# Shaping a nanobody against a YlxR domain-containing protein

The surface covered by this nanobody consisted of short helical stretches and the loop that follows them in a YlxR domain-containing protein from Chloroflexota. It mixed serines and nonpolar side chains with negatively charged glutamates. All complexes described here were computer models, and all outcomes were predictions rather than measurements.

Target sequence: MAKKQGHRPKHVPQRTCIVCRQKTDKRRLTRIVRTPEQQVVVDKTGKQNGRGAYVCDQPACWQKISSQPSILNQALKTTVSSENLAEIAIQAPVTAVAEQNELGHG

Starting nanobody: EVQLVESGGGLVQAGGSLRLSCAASGSIGSILAFGWYRQAPGKQRVVVASILNETKKTYSNSVKGRFTISRDNAKNTVYLQMNSLKPEDTAVYYCWLYTKDYVMYWGQGTQVTVSS

This is the structural model for those sequences.
């Protein structure tokens, strides 16, 4: 019997953003992980061992994790230092919100 | 109130160099990090370089070895030395700073255009 190289399901795993709580395609989310070595890093591959949290690509969600350390602290069960939080914030997918918000001025 | 004043952008031929500056003024408090982003026409904004706590520098892979970020604490100023410029470096460059009070500030941007 010939093996079928068949159609794969279109379904992509979904994850919940720790900020807005919306469930979306995990390819649109960034995983932040606390490794067994207690390092908190952005996990670009999604394969690093450790406790993970997901943040969507919306600027407001990234602004919130940058301004409110308690969000990541609770999600990762640690205390993220201000320096480590800055390292995470620098890797945000978007931060230049003002250009998009200047519409409508008379 | 904090103001960011960017300078040093302009038109340059491929292979050339530019030095961007971003001076922060006002009641800034303790600056934890400075960074640079760029946005080319029709493209998403991308991180270019950052400096954390005066010494920890991070660069995107596309600029490593060509760009150097540095900081002058006495002037609350961050610099981006851009060498070996390529047409794909053409973008608006934005500076960004982050305080220990978790407040972010953004500059207005400066245009960099690299002709072939």
């Amino acid at each position: 019997m010939a093996k079928k190289q068949g159609h794969r399901p279109k379904h992509v795993p979904q994850r919940t953003c720790i900020v807005c709580r919306q469930k979306t395609d995990k390819r649109r989310l960034t995983r932040i992980v606390r490794t067994p070595e207690q390092q908190v890093v952005v996990d670009k591959t999604g394969k690093q061992n450790g406790r993970g949290a997901y943040v969507c690509d919306q600027p407001a969600c990234w602004q919130k994790i940058s301004s409110q350390p308690s969000i990541l602290n609770q999600a990762l069960k640690t205390t993220v230092s201000s320096e480590n939080l800055a390292e995470i914030a620098i890797q945000a997918p978007v931060t230049a919100v003002a250009e998009q918000n200047e519409l409508g001025h008379g | 109130e904090v103001q960011l004043v960017e300078s040093g952008g302009g038109l340059v031929q491929a292979g050339g160099s530019l030095r961007l500056s971003c001076a922060a003024s006002g009641s800034i408090g303790s600056i934890l990090a400075f960074g640079w982003y760029r946005q080319a026409p029709g493209k998403q904004r991308v991180v270019v370089a950052s400096i954390l706590n005066e010494t920890k520098k991070t660069y995107s892979n596309s600029v490593k070895g060509r760009f150097t970020i540095s900081r002058d604490n006495a002037k609350n100023t961050v610099y981006l030395q851009m060498n070996s410029l390529k047409p794909e470096d053409t973008a608006v460059y934005y500076c960004w700073l982050y305080t220990k009070d978790y407040v972010m500030y953004w500059g207005q941007g400066t245009q960099v255009t690299v002709s072939s």

Numbering runs sequentially along each chain and follows no antibody scheme. Residues belong to the binder unless labelled as the target's. Each step was made from the best design so far and judged against it.

## The binding loops over the helices

Step 1 was S50Q+L52E, both in CDR2. S50 had no stable partner, while L52 lay against target E83 and E87. The modelled interface deteriorated sharply, and no reliable binding orientation emerged. A new carboxylate beside two glutamates probably caused repulsion, although the longer side chain at 50 may have contributed.

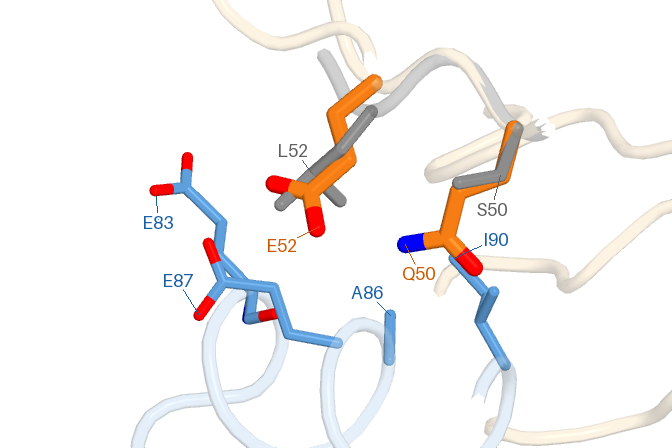
S50Q+L52E is overlaid on the earlier pose near target E83, E87 and I90, with old side chains gray, new ones orange and target residues blue. Dashes in these pictures mark polar contacts in a single prediction; some don't hold up in repeat predictions, and the text doesn't count them.

Step 2 was L32I+Y98T. In CDR1, L32 touched target S82 and A86. In CDR3, Y98 rested on target S66 and A86 and hydrogen-bonded to the backbone of that serine. The predicted effect was negative, and the binder could not be placed with confidence. Threonine keeps a hydroxyl but probably lacked tyrosine's reach.

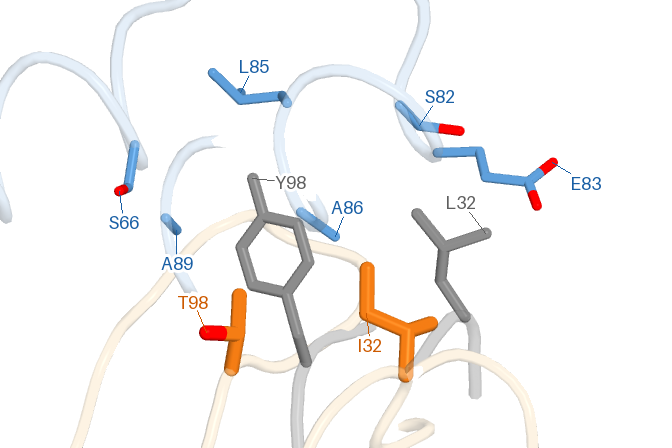
L32I+Y98T is shown near target S66, S82 and A86.

Step 3, Y98I+Y102W, replaced the same tyrosine together with Y102, which covered target S67, P69 and L85. The modelled interface deteriorated, leaving the new contacts uncertain. Isoleucine cannot make a side-chain hydrogen bond, and tryptophan may have been too bulky.

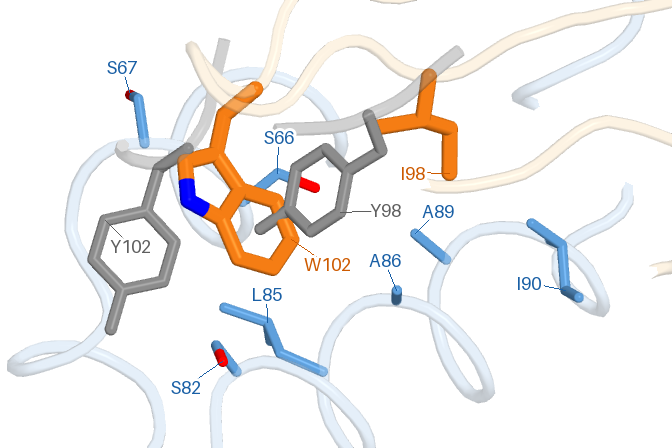
Y98I+Y102W appears beside target S66, S67 and L85.

Step 4 was A33Y+L52I. A33 grazed target A86, and L52 met target E83 and E87. The effect was predicted to be negative, with no dependable pose. A large ring in place of a methyl group may have crowded the helix, but the two substitutions were not separated.

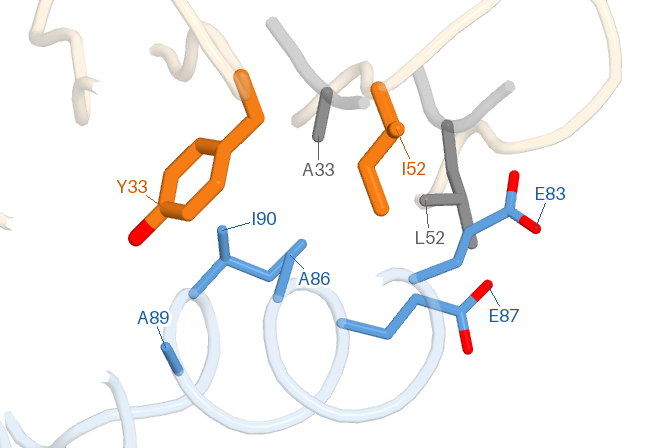
A33Y+L52I is drawn with target E83, A86 and E87.

Step 5, L32S+Y98Q, put polar side chains at two positions that shared target A86. The modelled interface deteriorated, and the orientation was unresolved. Losing nonpolar surface against the helix was a plausible cause. The starting nanobody remained the best design so far.

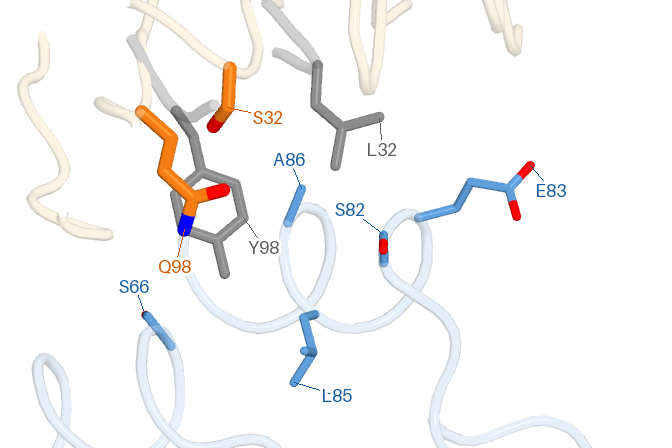
L32S+Y98Q is shown with target S66, S82 and A86.

## The flanks of the helical patch

Step 6 was L32V+T58I. L32 sat on target S82 and A86, whereas T58 in CDR2 made no lasting contact. The modelled interface improved greatly, and both substitutions were carried forward. In a shifted pose, V32 met target S82 and E83, and I58 reached target I90. Y98 gained target L85, while L52 left target E83. The shorter valine may have let the binder settle differently, though the added nonpolar contact at 58 could also have helped.

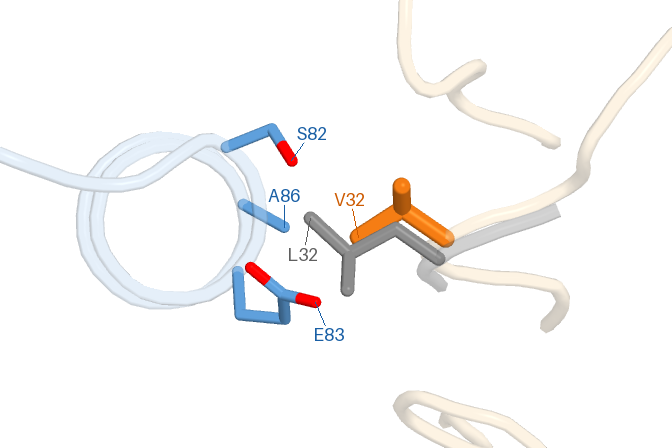
L32V is shown beside target S82, E83 and A86.

Step 7 was V32I+V103Y. V32 touched target S82 and E83, and V103 in CDR3 had no regular partner. The predicted effect was strongly negative. I32 exchanged target E83 for target A86, and Y103 only brushed target G104. The extra carbon at 32 may have disturbed a close fit, but the tyrosine could equally have been responsible.

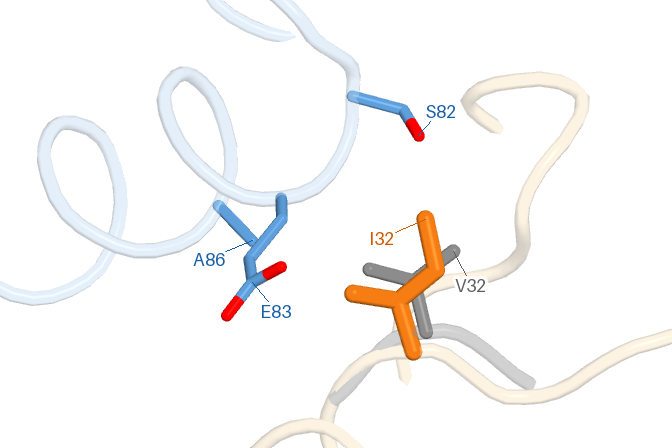
V32I appears against target S82, E83 and A86.

## CDR3 across the two helices

Step 8 was K100L+Y102Q. K100 skimmed target S82, while Y102 now spanned target S67, P69, S82 and L85. The modelled interface deteriorated severely, with no trustworthy placement. Flexible, polar glutamine probably could not replace a ring that bridged two helices.

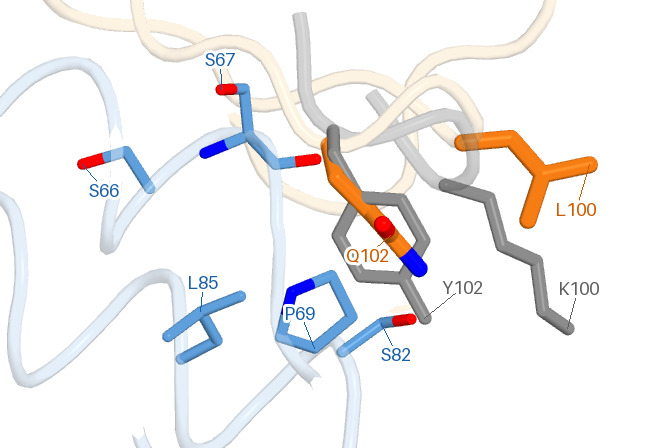
K100L+Y102Q is drawn near target S67, P69, S82 and L85.

Step 9, I58H+K100W, altered the contact with target I90 and the light touch on target S82. The predicted effect was again strongly negative, and no clear pose resulted. Histidine may have been too polar a partner for isoleucine, or tryptophan too large for the rim of the site.

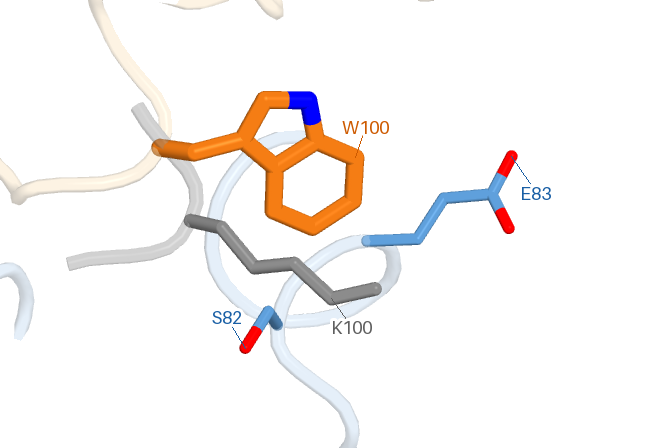
K100W is shown near target S82 and E83.

Step 10 was W96F+Y102L. W96 lay on target I90, and Y102 bridged the helices. The modelled interface deteriorated greatly. F96 kept target I90, and L102 kept target S67, P69 and L85 but missed target S82. The binder also moved, separating V32 from target E83 and costing Y98 its packing against target S66 and L85. The larger rings may therefore have held their neighbours in position.

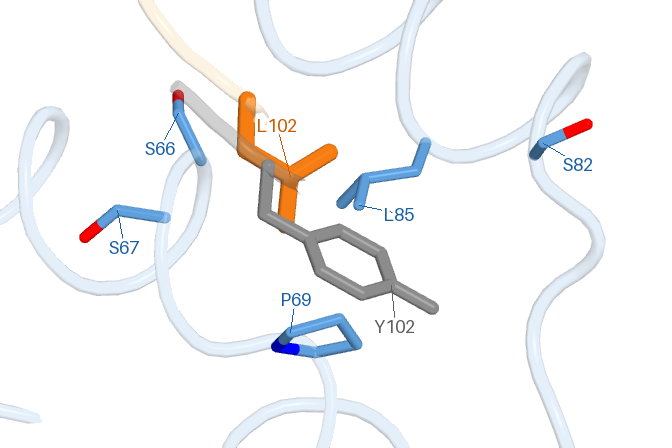
Y102L appears with target S67, P69, S82 and L85.

Step 11, Y98H+Y102A, changed both tyrosines, which shared target S82 and L85. The predicted effect was heavily negative, and the binder found no convincing orientation. Alanine removed one ring and histidine shrank the other, probably leaving much of this patch uncovered.

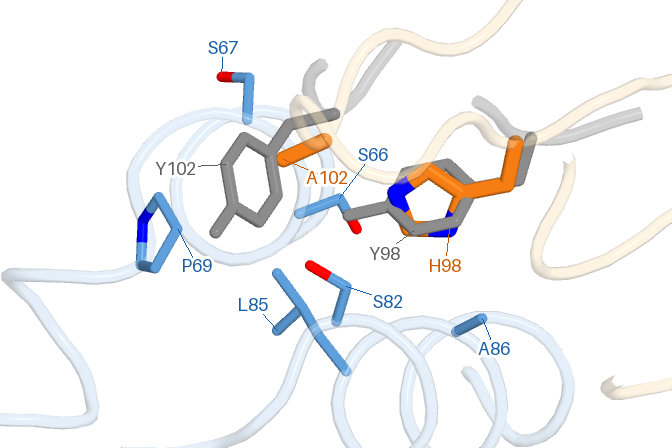
Y98H+Y102A is shown beside target S66, P69, S82 and L85.

Step 12 was V103R+Y105G, at two CDR3 positions without consistent target contact. The modelled interface improved, and this became the best design so far. Neither new residue made a steady contact, but the pose shifted: Y37 gained target V97, S50 gained target I90, and L52 gained target A86. Direct contacts did not explain the result, which may have reflected a change in the shape of CDR3.

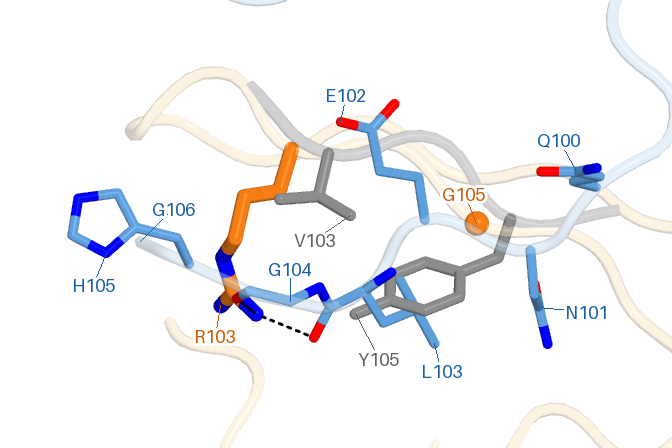
V103R+Y105G is drawn with the target loop from Q100 to G106.

## CDR2 and the helix glutamates

Step 13 was L52Q+R103Y. L52 rested on target A86 and E87, while R103 had no fixed partner. The predicted effect was strongly negative. Q52 retained only target E87, and Y103 stayed unengaged. Y37 moved from target V97 to target I90, R45 lost target V97, and S50 lost target I90. Position 52 may have needed a nonpolar side chain, although tyrosine at 103 had now featured in two large setbacks.

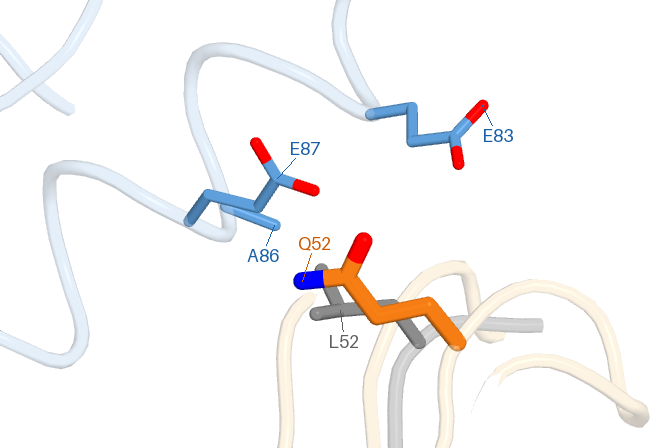
L52Q is shown near target E83, A86 and E87.

Step 14, L52R+Y98F, replaced that leucine and removed the hydroxyl from the tyrosine bonded to target S66. The modelled interface deteriorated. In a shifted pose, R52 touched target E83 and formed a salt bridge with target E87. F98 lay against target S66, L85, A86 and A89 without the hydrogen bond. An exposed salt bridge often contributes little, and here it may not have repaid the loss of the leucine or the hydroxyl.

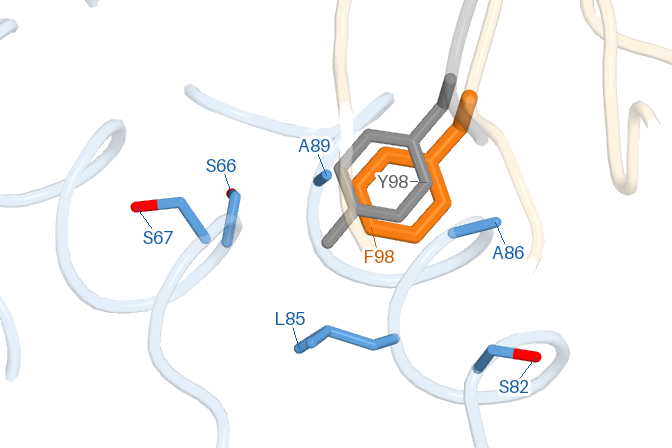
Y98F appears among target S66, L85, A86 and A89.

Step 15 was L52I+K56F. L52 touched target A86 and E87, and K56 made a salt bridge with the latter. The predicted effect was positive, and both substitutions were kept. I52 contacted target E83, E87 and I90, while F56 lay against target E87. Farther away, Q44 gained target T95, R103 gained target L103, and the M104 backbone hydrogen-bonded to target E102. Glutamate has a nonpolar stem, and covering it may have served better than pairing its charge. Since L52I was tolerated here, A33Y became the likelier problem in step 4.

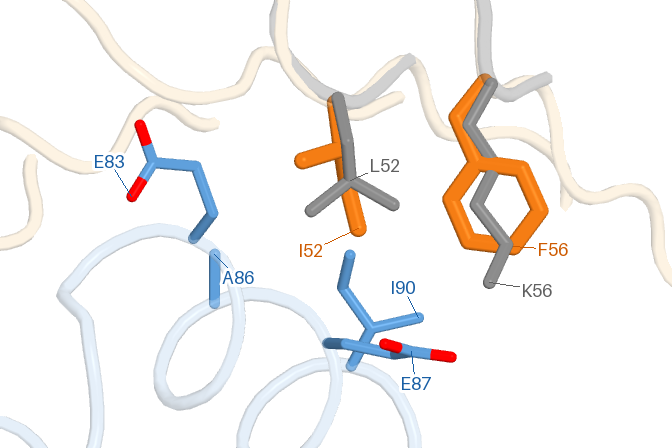
L52I+K56F is shown against target E83, E87 and I90.

## The helix face and the terminal loop

Step 16 was V32L+M104S. V32 met target S82 and E83, while M104 held target E102 through packing and backbone hydrogen bonds. The modelled interface deteriorated sharply. L32 added target A86, but S104 made no lasting contact, and V2, Q44 and V47 lost target L103, T95 and I90, respectively. Methionine may have steadied the backbone pairing with the loop, and leucine may have undone the fit at 32.

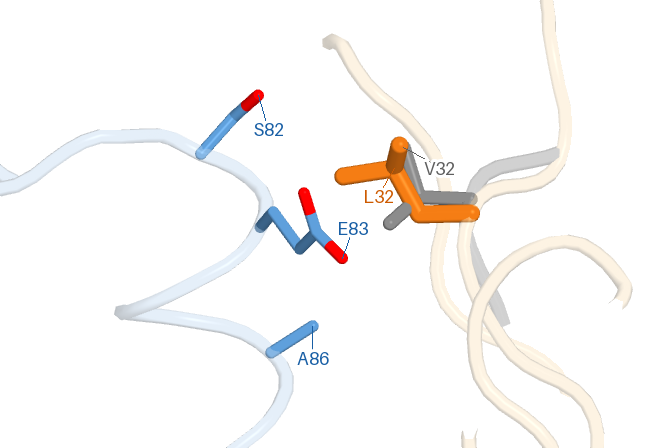
V32L is drawn beside target S82, E83 and A86.

Step 17 was S50L+F56A. S50 sat against target I90 and F56 against target E87. The predicted effect was strongly negative. L50 scarcely reached target I90, and A56 had no partner. V47 and W96 also lost target I90, and I52 lost target E83. The larger leucine may have wedged the surfaces apart, while alanine was probably too short to cover the glutamate.

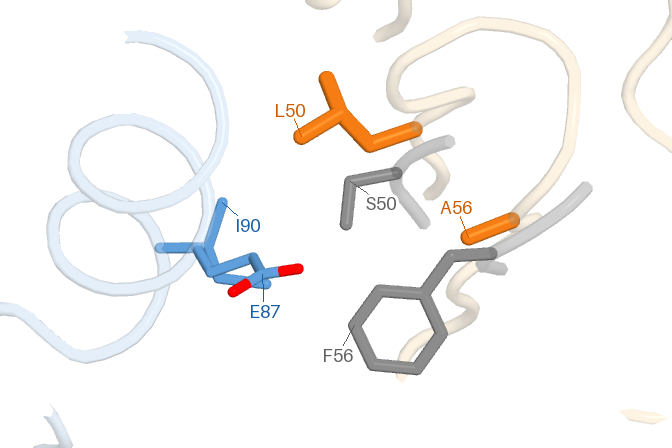
S50L+F56A appears with target E87 and I90.

Step 18, A33V+L97F, enlarged A33, which lightly touched target A86, and L97, which leaned on target L103. The modelled interface deteriorated greatly. V33 pressed on target A86, but the pose moved and F97 lost its partner. V2, V32 and R45 stopped packing against target L103, S82 and E99, respectively. Extra bulk at either position could have displaced the binder.

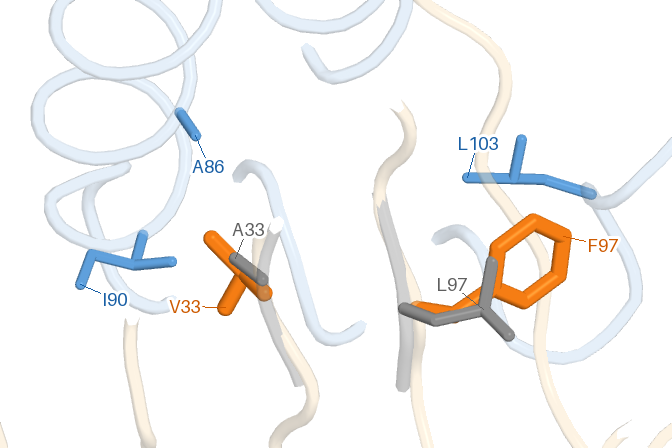
A33V+L97F is shown with target A86, I90 and L103.

Step 19 was N53D+I58T. N53 grazed target E83, and I58 by now had no stable contact. The predicted effect was about neutral, and the pair was not adopted. D53 brought a like charge close to target E83, and T58 remained free. W96 gained target A89, while W106 lost its packing against target N101. Water may have screened the repulsion, and isoleucine at 58 appeared dispensable in this pose.

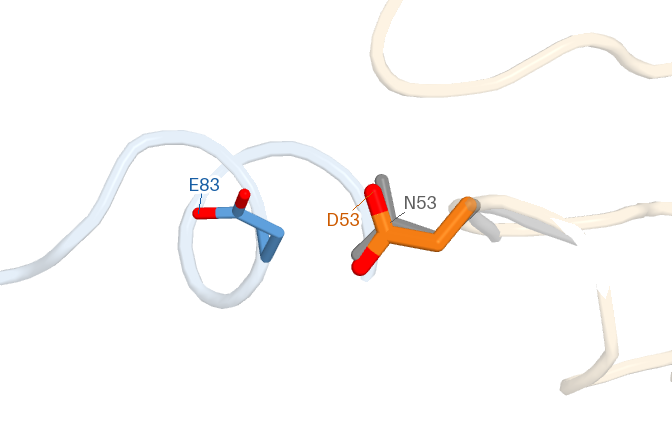
N53D is drawn next to target E83.

## The whole interface

The best design overall came from step 15 and carried L32V+L52I+K56F+T58I+V103R+Y105G. Its interface was modelled with confidence and was greatly improved over the starting one.

Final nanobody: EVQLVESGGGLVQAGGSLRLSCAASGSIGSIVAFGWYRQAPGKQRVVVASIINETFKIYSNSVKGRFTISRDNAKNTVYLQMNSLKPEDTAVYYCWLYTKDYRMGWGQGTQVTVSS

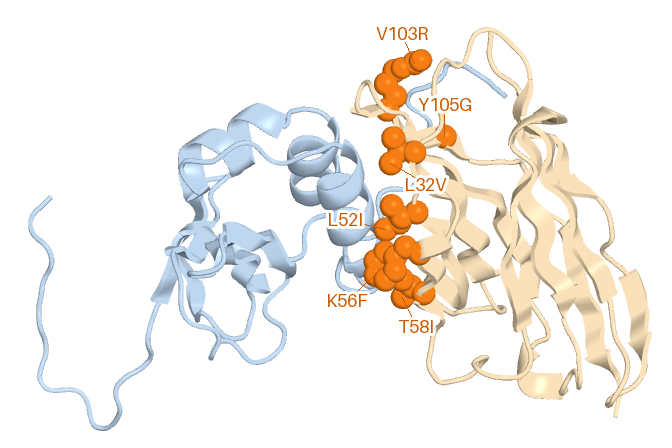
The final complex is shown with the target pale blue, the binder pale orange and the side chains that differ from the start as orange spheres.

Because substitutions came in pairs, preferences at single positions remained inferences. The predictions favored an aromatic core in CDR3: W96 on target I90, with Y98 and Y102 bridging the helices and Y98 hydrogen-bonded to target S66. Around it they favored compact valine at 32, small residues at 33 and 50, and nonpolar I52 and F56 over the helix glutamates.

Along the target's terminal loop, the favored design placed L97 and R103 against target L103 and M104 against target E102, with glycine at 105. Its framework added packing from Y37 and W106 on target V97 and a salt bridge from R45 to target E99.

The predictions argued against shrinking the CDR3 aromatics at 96, 98 and 102, adding bulk at 32, 33, 50 or 97, and placing tyrosine at 103. They also disfavored every variant with a polar or charged residue at 52, even one that formed a salt bridge with the target.